# Shaping a minibinder for a TACK group methyltransferase domain

The target is a methyltransferase domain-containing protein from the TACK group.

Target sequence: MEEFYLFLAPYVPSSIPVIEQMLKLAKLKPGEVLFDLGAGDGRAITMAAKVFGARAVGVELREDLAKKALSAIHENNLSNRITIVNDDIFNVNLKSADVVFLYLTTSANEKIRPKLERELKKGTRIVTHDYEIVQWKPIKVENFCENPKIGYPTHTLYLYIIN

Starting binder: QQSRAELIDELEAAVDPRDAQLRELVDALRRLLRVYLRNPGRMSEIERRDMQIPFERTVIYIMQQLAQ

Backbone model:
Amino acid sequence: MEEFYLFLAPYVPSSIPVIEQMLKLAKLKPGEVLFDLGAGDGRAITMAAKVFGARAVGVELREDLAKKALSAIHENNLSNRITIVNDDIFNVNLKSADVVFLYLTTSANEKIRPKLERELKKGTRIVTHDYEIVQWKPIKVENFCENPKIGYPTHTLYLYIIN
Amino acid sequence: QQSRAELIDELEAAVDPRDAQLRELVDALRRLLRVYLRNPGRMSEIERRDMQIPFERTVIYIMQQLAQ
Repeated sequence: MEEFYLFLAPYVPSSIPVIEQMLKLAKLKPGEVLFDLGAGDGRAITMAAKVFGARAVGVELREDLAKKALSAIHENNLSNRITIVNDDIFNVNLKSADVVFLYLTTSANEKIRPKLERELKKGTRIVTHDYEIVQWKPIKVENFCENPKIGYPTHTLYLYIIN
Repeated sequence: QQSRAELIDELEAAVDPRDAQLRELVDALRRLLRVYLRNPGRMSEIERRDMQIPFERTVIYIMQQLAQ
């Protein structure tokens, strides 16, 4: 059944604590460029700019979500630091990325992997939430617990670097 | 130890039918279960993980929202 497998984004977005931990794991620096491939409502790119001092590009196929992300950018006065691209992630060139943020299924990661290999510059960091890039070896795997008091929910964060 | 189908039925009964977000998540759980039941031996390990992880994550999220 093709409709169940193709480019399924997870149904629940990454929470703010998880996003912050992922950007810390990637060591995102002021002035660097974050690409969020499947930006949703823009929470990750907003944090990248507002908290980490980065520039960001959010790519989102769904027009309604891209509009929500754009509204959040305007409300935070971040229009000069963040670009929203309402397009398929396969149509966006990735060469300027310093960090790539991914919260896609493992199957989707496998489909985009050749593009990441072809377009990302050497030294670019890729951070993923829950879903690995199975053909790549991560340089770090981190288990993160949102609520230490009760020990869950836990998340697996994967860090990769382009060689 | 209840089945995934029974769990989804319980979540559906507990979710306010006017809460469009939570209703959509219950519908997503049903779609995932339907794919699993139709193809129990045909899915690759990657496809299985791509269904199991979001199922579990979504159940936890719904339960957290209901507890608030």

Every complex here is a computer model, so all binding outcomes are predictions rather than measurements.

## The binder's second and third helices

Q: What comes of swapping the binder's leucine 25 to isoleucine, arginine 49 to glutamine, aspartate 50 to glutamate and arginine 57 to glutamine?

A: This trial is expected to hurt. Neither it nor the starting binder docks convincingly, so contacts cannot explain the difference. The start remains the working design.

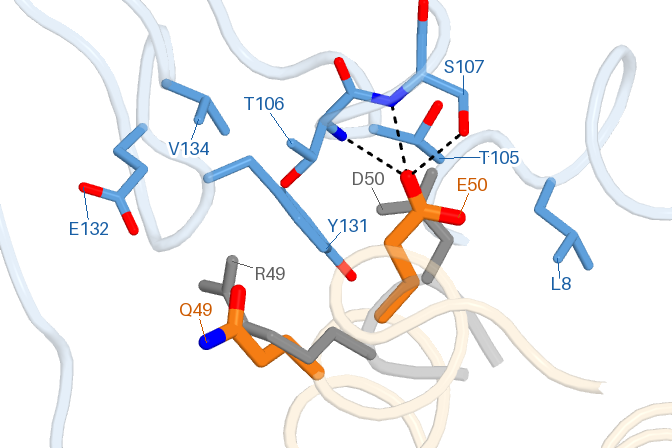
Aspartate 50 to glutamate and arginine 49 to glutamine near target Thr106 and Glu132, with old side chains gray, new ones orange and target residues blue. Each close-up shows one of several predicted models, with close polar atoms joined by dashes; some don't hold up in repeat predictions, and the text doesn't count them.

Q: What about arginine 49 to lysine, proline 54 to valine and isoleucine 60 to arginine, all in helix 3?

A: These swaps are superior by the score and enter the working design. A credible pose appears: Lys49 forms a salt bridge with target Glu132, Val54 grazes target Ala9, Pro10, Thr105 and Tyr131, and Arg60 rests on target Pro153 while hydrogen-bonding to the Thr154 backbone. Removing a helix-kinking proline may matter, though no swap is tested alone.

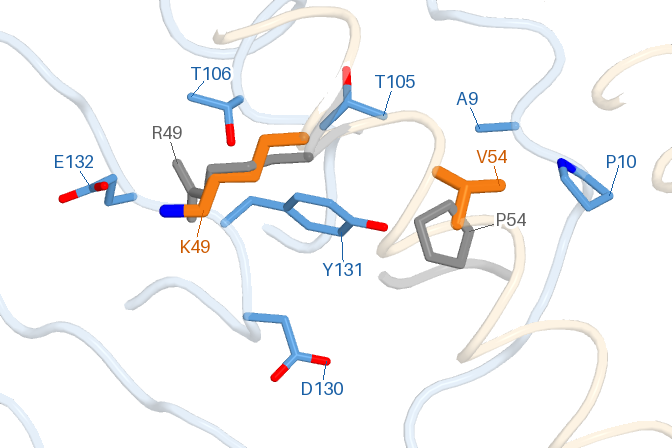
Proline 54 to valine and arginine 49 to lysine, with target Pro10, Tyr131 and Glu132.

## Around the target's Pro10, Thr106 and Asp130

Q: How do valine 35 to isoleucine, arginine 57 to methionine and tyrosine 61 to alanine fare?

A: They are expected to hurt badly, and the pose becomes unreliable. In the working design, Val35 lies against target Phe4 and Leu8, Arg57 pairs with target Asp130, and Tyr61 covers target Val12 and Pro13. Methionine lacks the charge for that pairing, and alanine lacks the covering ring.

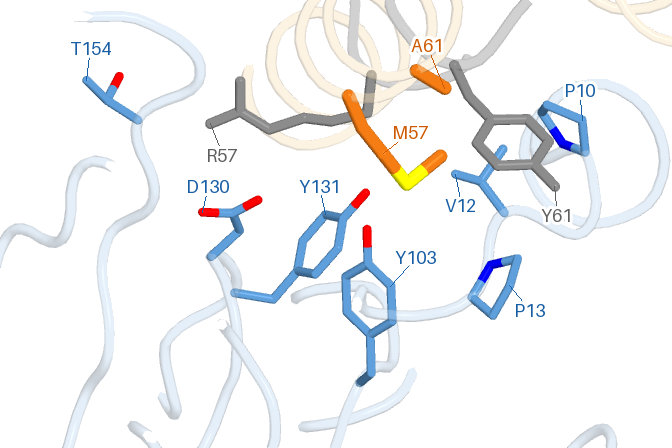
Arginine 57 to methionine and tyrosine 61 to alanine, with target Val12, Pro13 and Asp130.

Q: Next come glutamate 24 to arginine, leucine 25 to arginine, leucine 32 to tryptophan and tyrosine 61 to aspartate. What happens?

A: The result is far inferior by the score, with no dependable pose. Leu25 and Tyr61 normally meet the target's nonpolar Pro10, Val12 and Pro13, which probably suit charges poorly. Arg24 may also repel target Arg62, and tryptophan may crowd target Leu8.

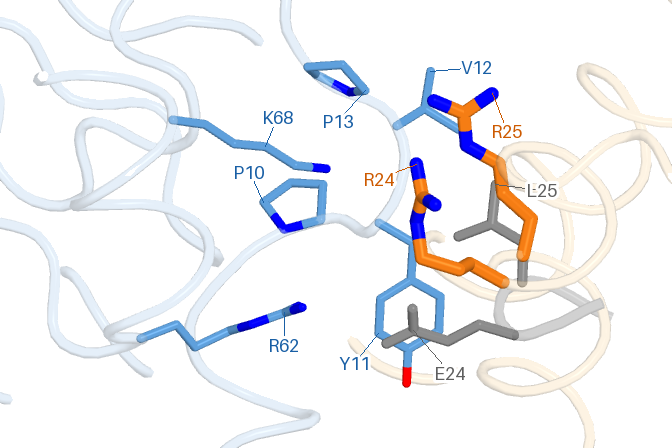
Leucine 25 and glutamate 24, each to arginine, with target Pro10 and Arg62.

Q: And aspartate 50 to threonine, methionine 51 to glutamate and arginine 57 to phenylalanine?

A: This trial is expected to hurt greatly, leaving the docking uncertain. Met51 has no lasting contact to lose, but Asp50 hydrogen-bonds to both backbone and side chains of target Thr106 and Ser107. Threonine probably cannot reproduce that network, and phenylalanine cannot form the salt bridge to target Asp130.

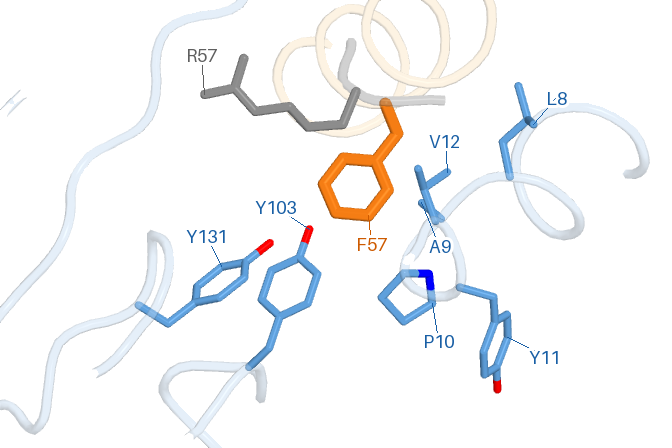
Arginine 57 to phenylalanine, with target Pro10, Tyr103 and Tyr131.

Q: Where do glutamate 24 to tyrosine, aspartate 50 to serine and arginine 57 to methionine lead?

A: To a design far inferior by the score, without a settled pose. Glu24 only brushes target Arg62, so the likelier causes are the lost charges facing target Thr106, Ser107 and Asp130.

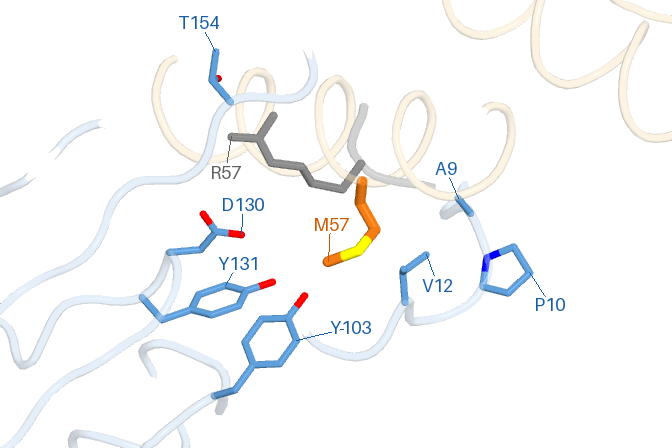
Arginine 57 to methionine, with target Tyr103, Asp130 and Tyr131.

Q: What follows from arginine 57 to tyrosine and threonine 58 to methionine?

A: The pair is expected to hurt severely, and no clear pose survives. Tyrosine can hydrogen-bond but offers target Asp130 no positive charge. Methionine may also be too long for Thr58's place against target Val12.

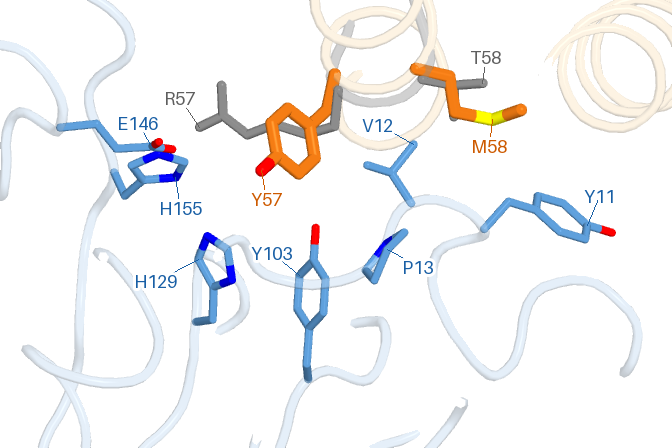
Arginine 57 to tyrosine and threonine 58 to methionine, with target Val12, Tyr103 and His155.

Q: How about glutamate 24 to arginine, alanine 28 to serine and aspartate 50 to asparagine?

A: By the score this is far inferior, and the docking is again unresolved. Asparagine keeps aspartate's shape but not its charge, suggesting that target Thr106 and Ser107 prefer a carboxylate. However, Ser28 also brings polarity to Ala28's contact with target Pro10, and Arg24 could repel target Arg62.

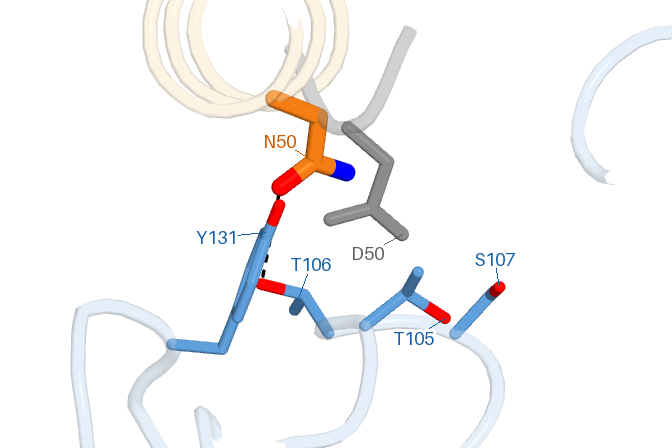
Aspartate 50 to asparagine, with target Thr105, Thr106 and Ser107.

Q: What do alanine 28 to leucine, valine 35 to asparagine, lysine 49 to methionine and valine 54 to leucine do?

A: They are expected to hurt heavily, with no trustworthy pose. Two larger side chains may crowd target Pro10, a polar amide replaces Val35 beside target Phe4 and Leu8, and methionine cannot pair with target Glu132.

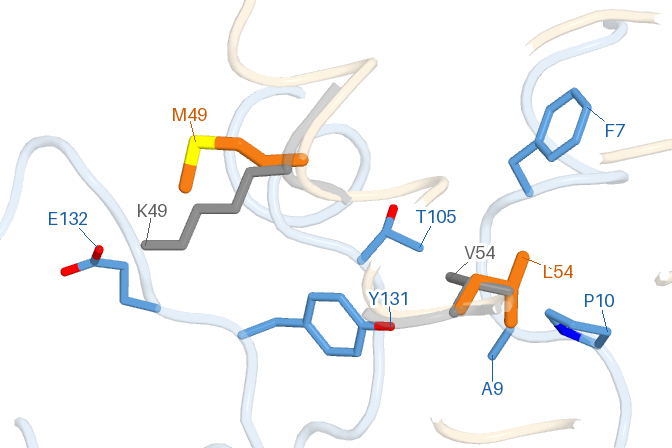
Valine 54 to leucine and lysine 49 to methionine, with target Pro10, Tyr131 and Glu132.

## Along the target's N-terminal stretch

Q: What is the effect of arginine 31 to tyrosine and valine 35 to isoleucine?

A: They are about level by the score, so the working design stands. Tyr31 trades a faint touch on target Leu8 for packing against Phe4, while Ile35 keeps target Phe4 but loses Leu8. Isoleucine's tolerance here suggests that the earlier trial containing it suffered from losing Arg57 or Tyr61.

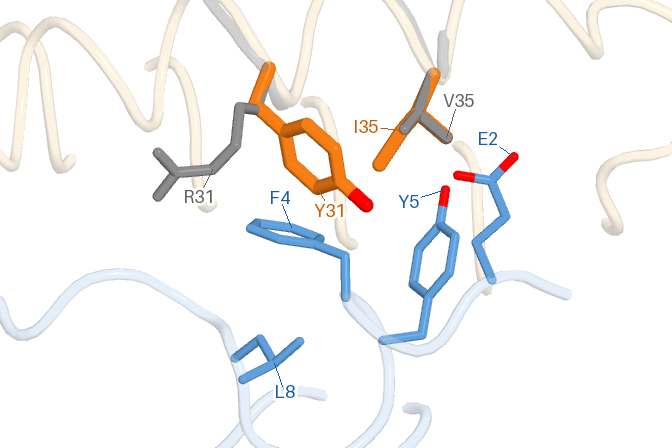
Valine 35 to isoleucine and arginine 31 to tyrosine, with target Phe4 and Leu8.

Q: And leucine 25 to proline with arginine 31 to glutamate?

A: Little change is expected, and neither is kept. Position 25 lets go of target Pro10 and position 31 of target Leu8, so both contacts look dispensable.

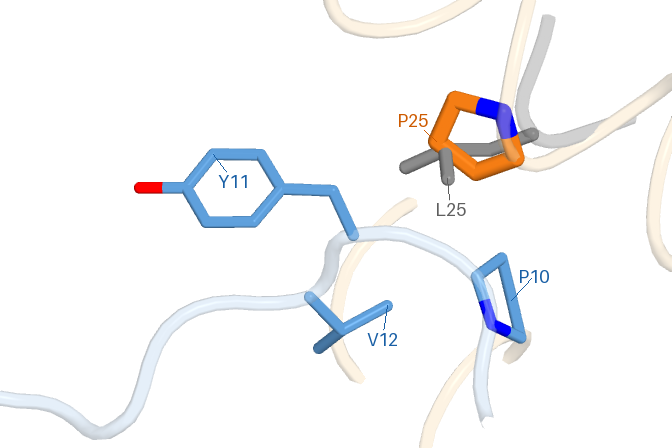
Leucine 25 to proline, with target Pro10, Tyr11 and Val12.

Q: How does the binder take leucine 25 to glutamine and valine 54 to glutamate?

A: This trial is inferior by the score. Gln25 leaves target Pro10 and skims Tyr11 and Val12, while Glu54 hydrogen-bonds to target Tyr131 and the Tyr11 backbone. The pose shifts, costing the binder's Ala28, Arg60 and Tyr61 their packing on target Pro10, Pro153 and Pro13, respectively. The new contacts apparently fail to compensate.

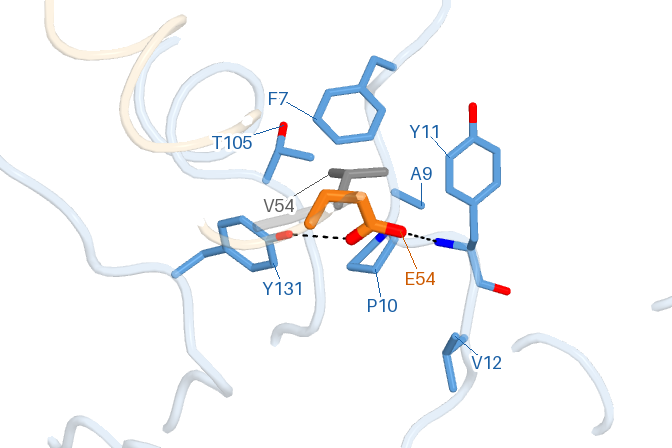
Valine 54 to glutamate, with target Pro10, Tyr11 and Tyr131.

Q: What about arginine 31 to phenylalanine and isoleucine 46 to asparagine?

A: These are expected to hurt. Phe31 hardly reaches target Phe7, and Asn46 only grazes target Ser107 where isoleucine sat against Thr106. The binder's Leu25 also slips off target Pro10. Since position 31 has tolerated other swaps, losing isoleucine's nonpolar packing is the likelier cause.

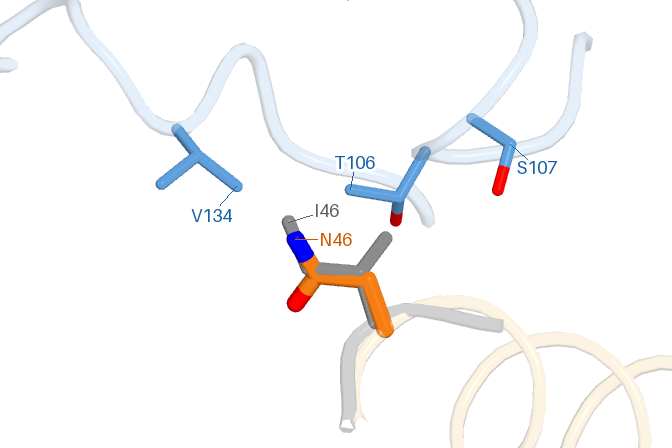
Isoleucine 46 to asparagine, with target Thr106 and Ser107.

Q: What results from leucine 25 to isoleucine, glutamate 47 to tyrosine and valine 54 to glycine?

A: The design is inferior by the score, despite several new contacts. Tyr47 leans on target Ser107, Gly54's backbone bonds to target Tyr131, and Arg60 pairs with target Asp130. But Ile25 loosens on target Pro10, Val35 loses target Phe4, and glycine may destabilize helix 3.

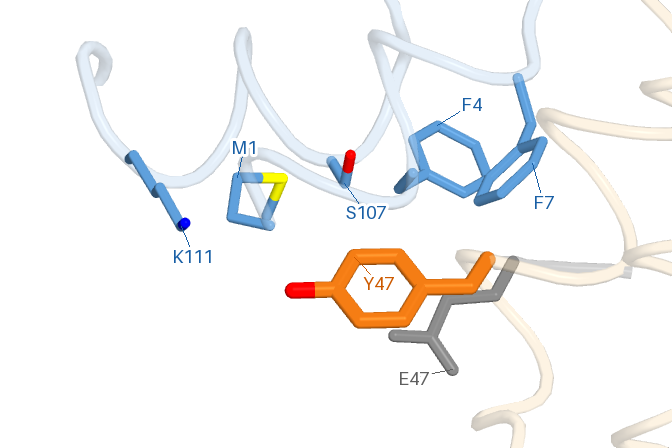
Glutamate 47 to tyrosine, with target Phe4, Ser107 and Lys111.

Q: How do glutamate 24 to proline, leucine 32 to alanine, valine 35 to tyrosine and methionine 51 to glutamate compare?

A: They come out roughly even by the score and are not kept. The pose moves: Tyr35 reaches target Glu3 and Leu6, Ala32 gives up target Leu8, and Leu25 and Ala28 slide from target Pro10 to Tyr11. Pro24 and Glu51 make no lasting contact. Lys49's bridge to target Glu132 disappears, suggesting it is not essential.

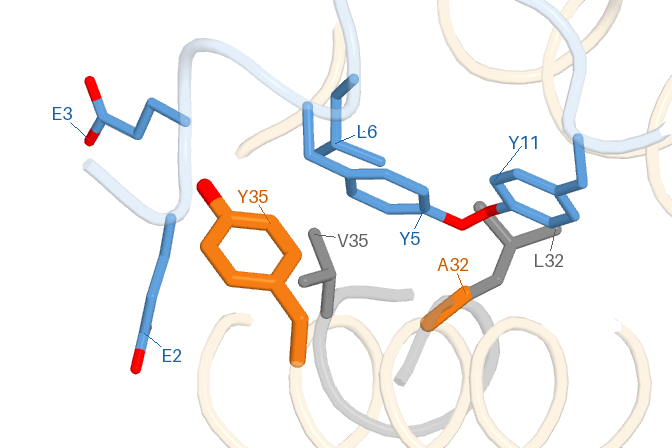
Valine 35 to tyrosine and leucine 32 to alanine, with target Glu3, Leu6 and Tyr11 and the old binder laid onto the new pose.

## The target's Tyr11, Tyr131 and residues 152 to 155

Q: What happens with glutamine 21 to tyrosine and isoleucine 53 to leucine?

A: The pair is expected to help greatly and joins the working design. Gln21 had no stable contact, whereas Tyr21 packs against target Tyr11 and hydrogen-bonds to its backbone. Leu53 keeps isoleucine's contact with target Tyr131 and adds Asp130. Val54 and Arg60 also settle onto target Tyr131 and Tyr152, respectively, though Thr58 leaves target Val12. Either swap, or both, could drive the gain.

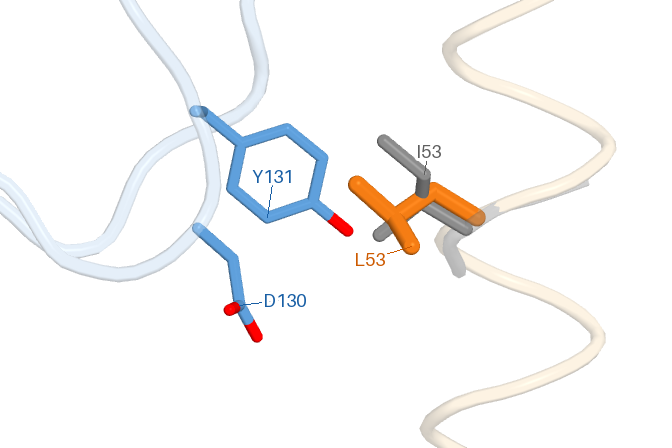
Isoleucine 53 to leucine, with target Asp130 and Tyr131.

Q: And tyrosine 21 to threonine, leucine 25 to asparagine, methionine 43 to arginine and glutamate 47 to lysine?

A: This trial is far inferior by the score. Thr21 scarcely reaches target Tyr11, and although Asn25 takes over the backbone hydrogen bond, nothing replaces the ring's packing. Lys47 loses glutamate's hold on target Met1 and most of its contact with Tyr5. Arg43, in a loop, stays clear of the target.

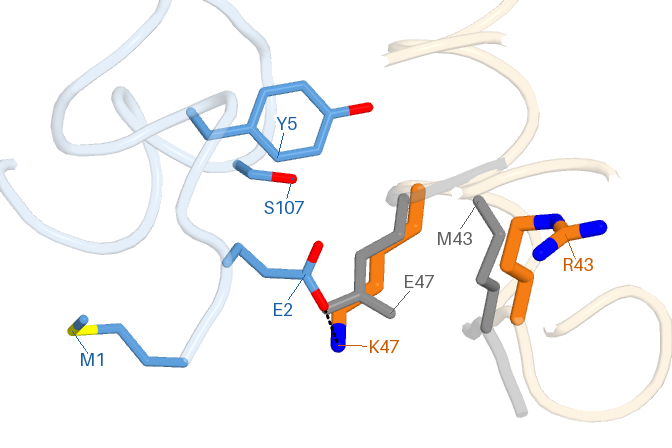
Glutamate 47 to lysine and methionine 43 to arginine, with target Met1, Tyr5 and Ser107.

Q: What comes of methionine 51 to isoleucine, arginine 57 to methionine and arginine 60 to tyrosine?

A: They are expected to hurt. Ile51 loses target Tyr5, and Met57 keeps only a light touch on target Asp130 in place of the salt bridge. Tyr60 still meets target Tyr152 but lacks arginine's hydrogen bonds to Thr154 and His155. Little polar anchoring seems to remain there.

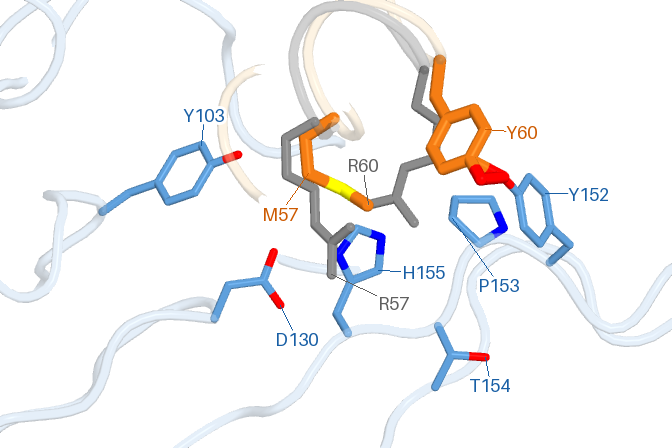
Arginine 60 to tyrosine and arginine 57 to methionine, with target Asp130, Tyr152 and His155.

Q: How do glutamate 47 to aspartate, methionine 51 to alanine, glutamate 56 to histidine and arginine 60 to glutamate fare?

A: They are superior by the score and are all kept. The shorter Asp47 and Ala51 pack against target Phe4, where their predecessors met Tyr5. His56 makes no lasting contact. Glu60 retains target Pro153, while Arg57 takes over the hydrogen bonds to target His155 and the Thr154 backbone. That handover may explain why losing Arg60 is tolerated here.

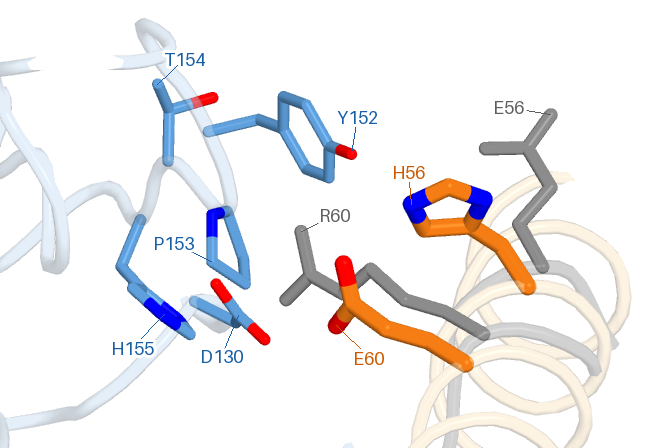
Arginine 60 to glutamate and glutamate 56 to histidine, with target Pro153, Thr154 and His155.

## The whole interface

This last working design is the best overall, far superior to the start by the score, with a confidently predicted interface.

Final binder: QQSRAELIDELEAAVDPRDAYLRELVDALRRLLRVYLRNPGRMSEIDRKDAQLVFHRTVEYIMQQLAQ

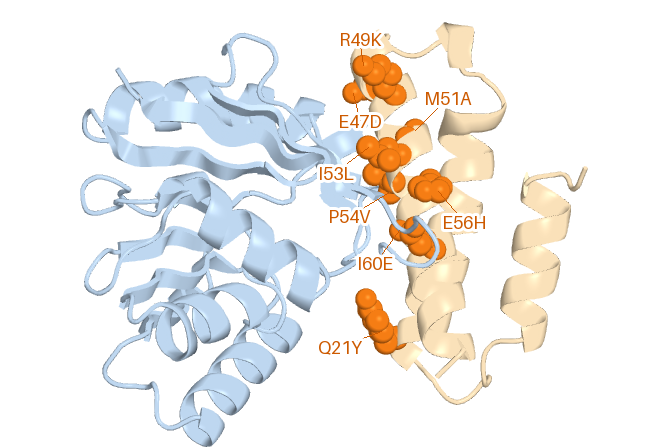
The final complex, with the target pale blue, the binder pale orange and side chains that differ from the start as orange spheres.

The predictions favor two charged anchors on the binder's helix 3: Asp50, bonding to target Thr106 and Ser107, and Arg57, engaging target Asp130, Thr154 and His155. Every trial replacing either is expected to hurt, although each includes other swaps.

Around these anchors, the models favor aromatic rings at binder positions 21 and 61, against target Tyr11 and Val12–Pro13, and branched nonpolar side chains at 46 and 53, against target Thr106 and Tyr131. Compact residues appear to suit the middle: Ala28 and Val54 meet target Pro10, while Asp47 and Ala51 join Leu32 and Tyr36 around target Phe4. Binder positions 24, 25, 31 and 35 tolerate some variation.

The predictions argue against neutralizing the anchors, removing those rings, crowding target Pro10, or placing proline, glycine or glutamate at binder position 54. They also caution against chasing new hydrogen bonds at the expense of existing packing.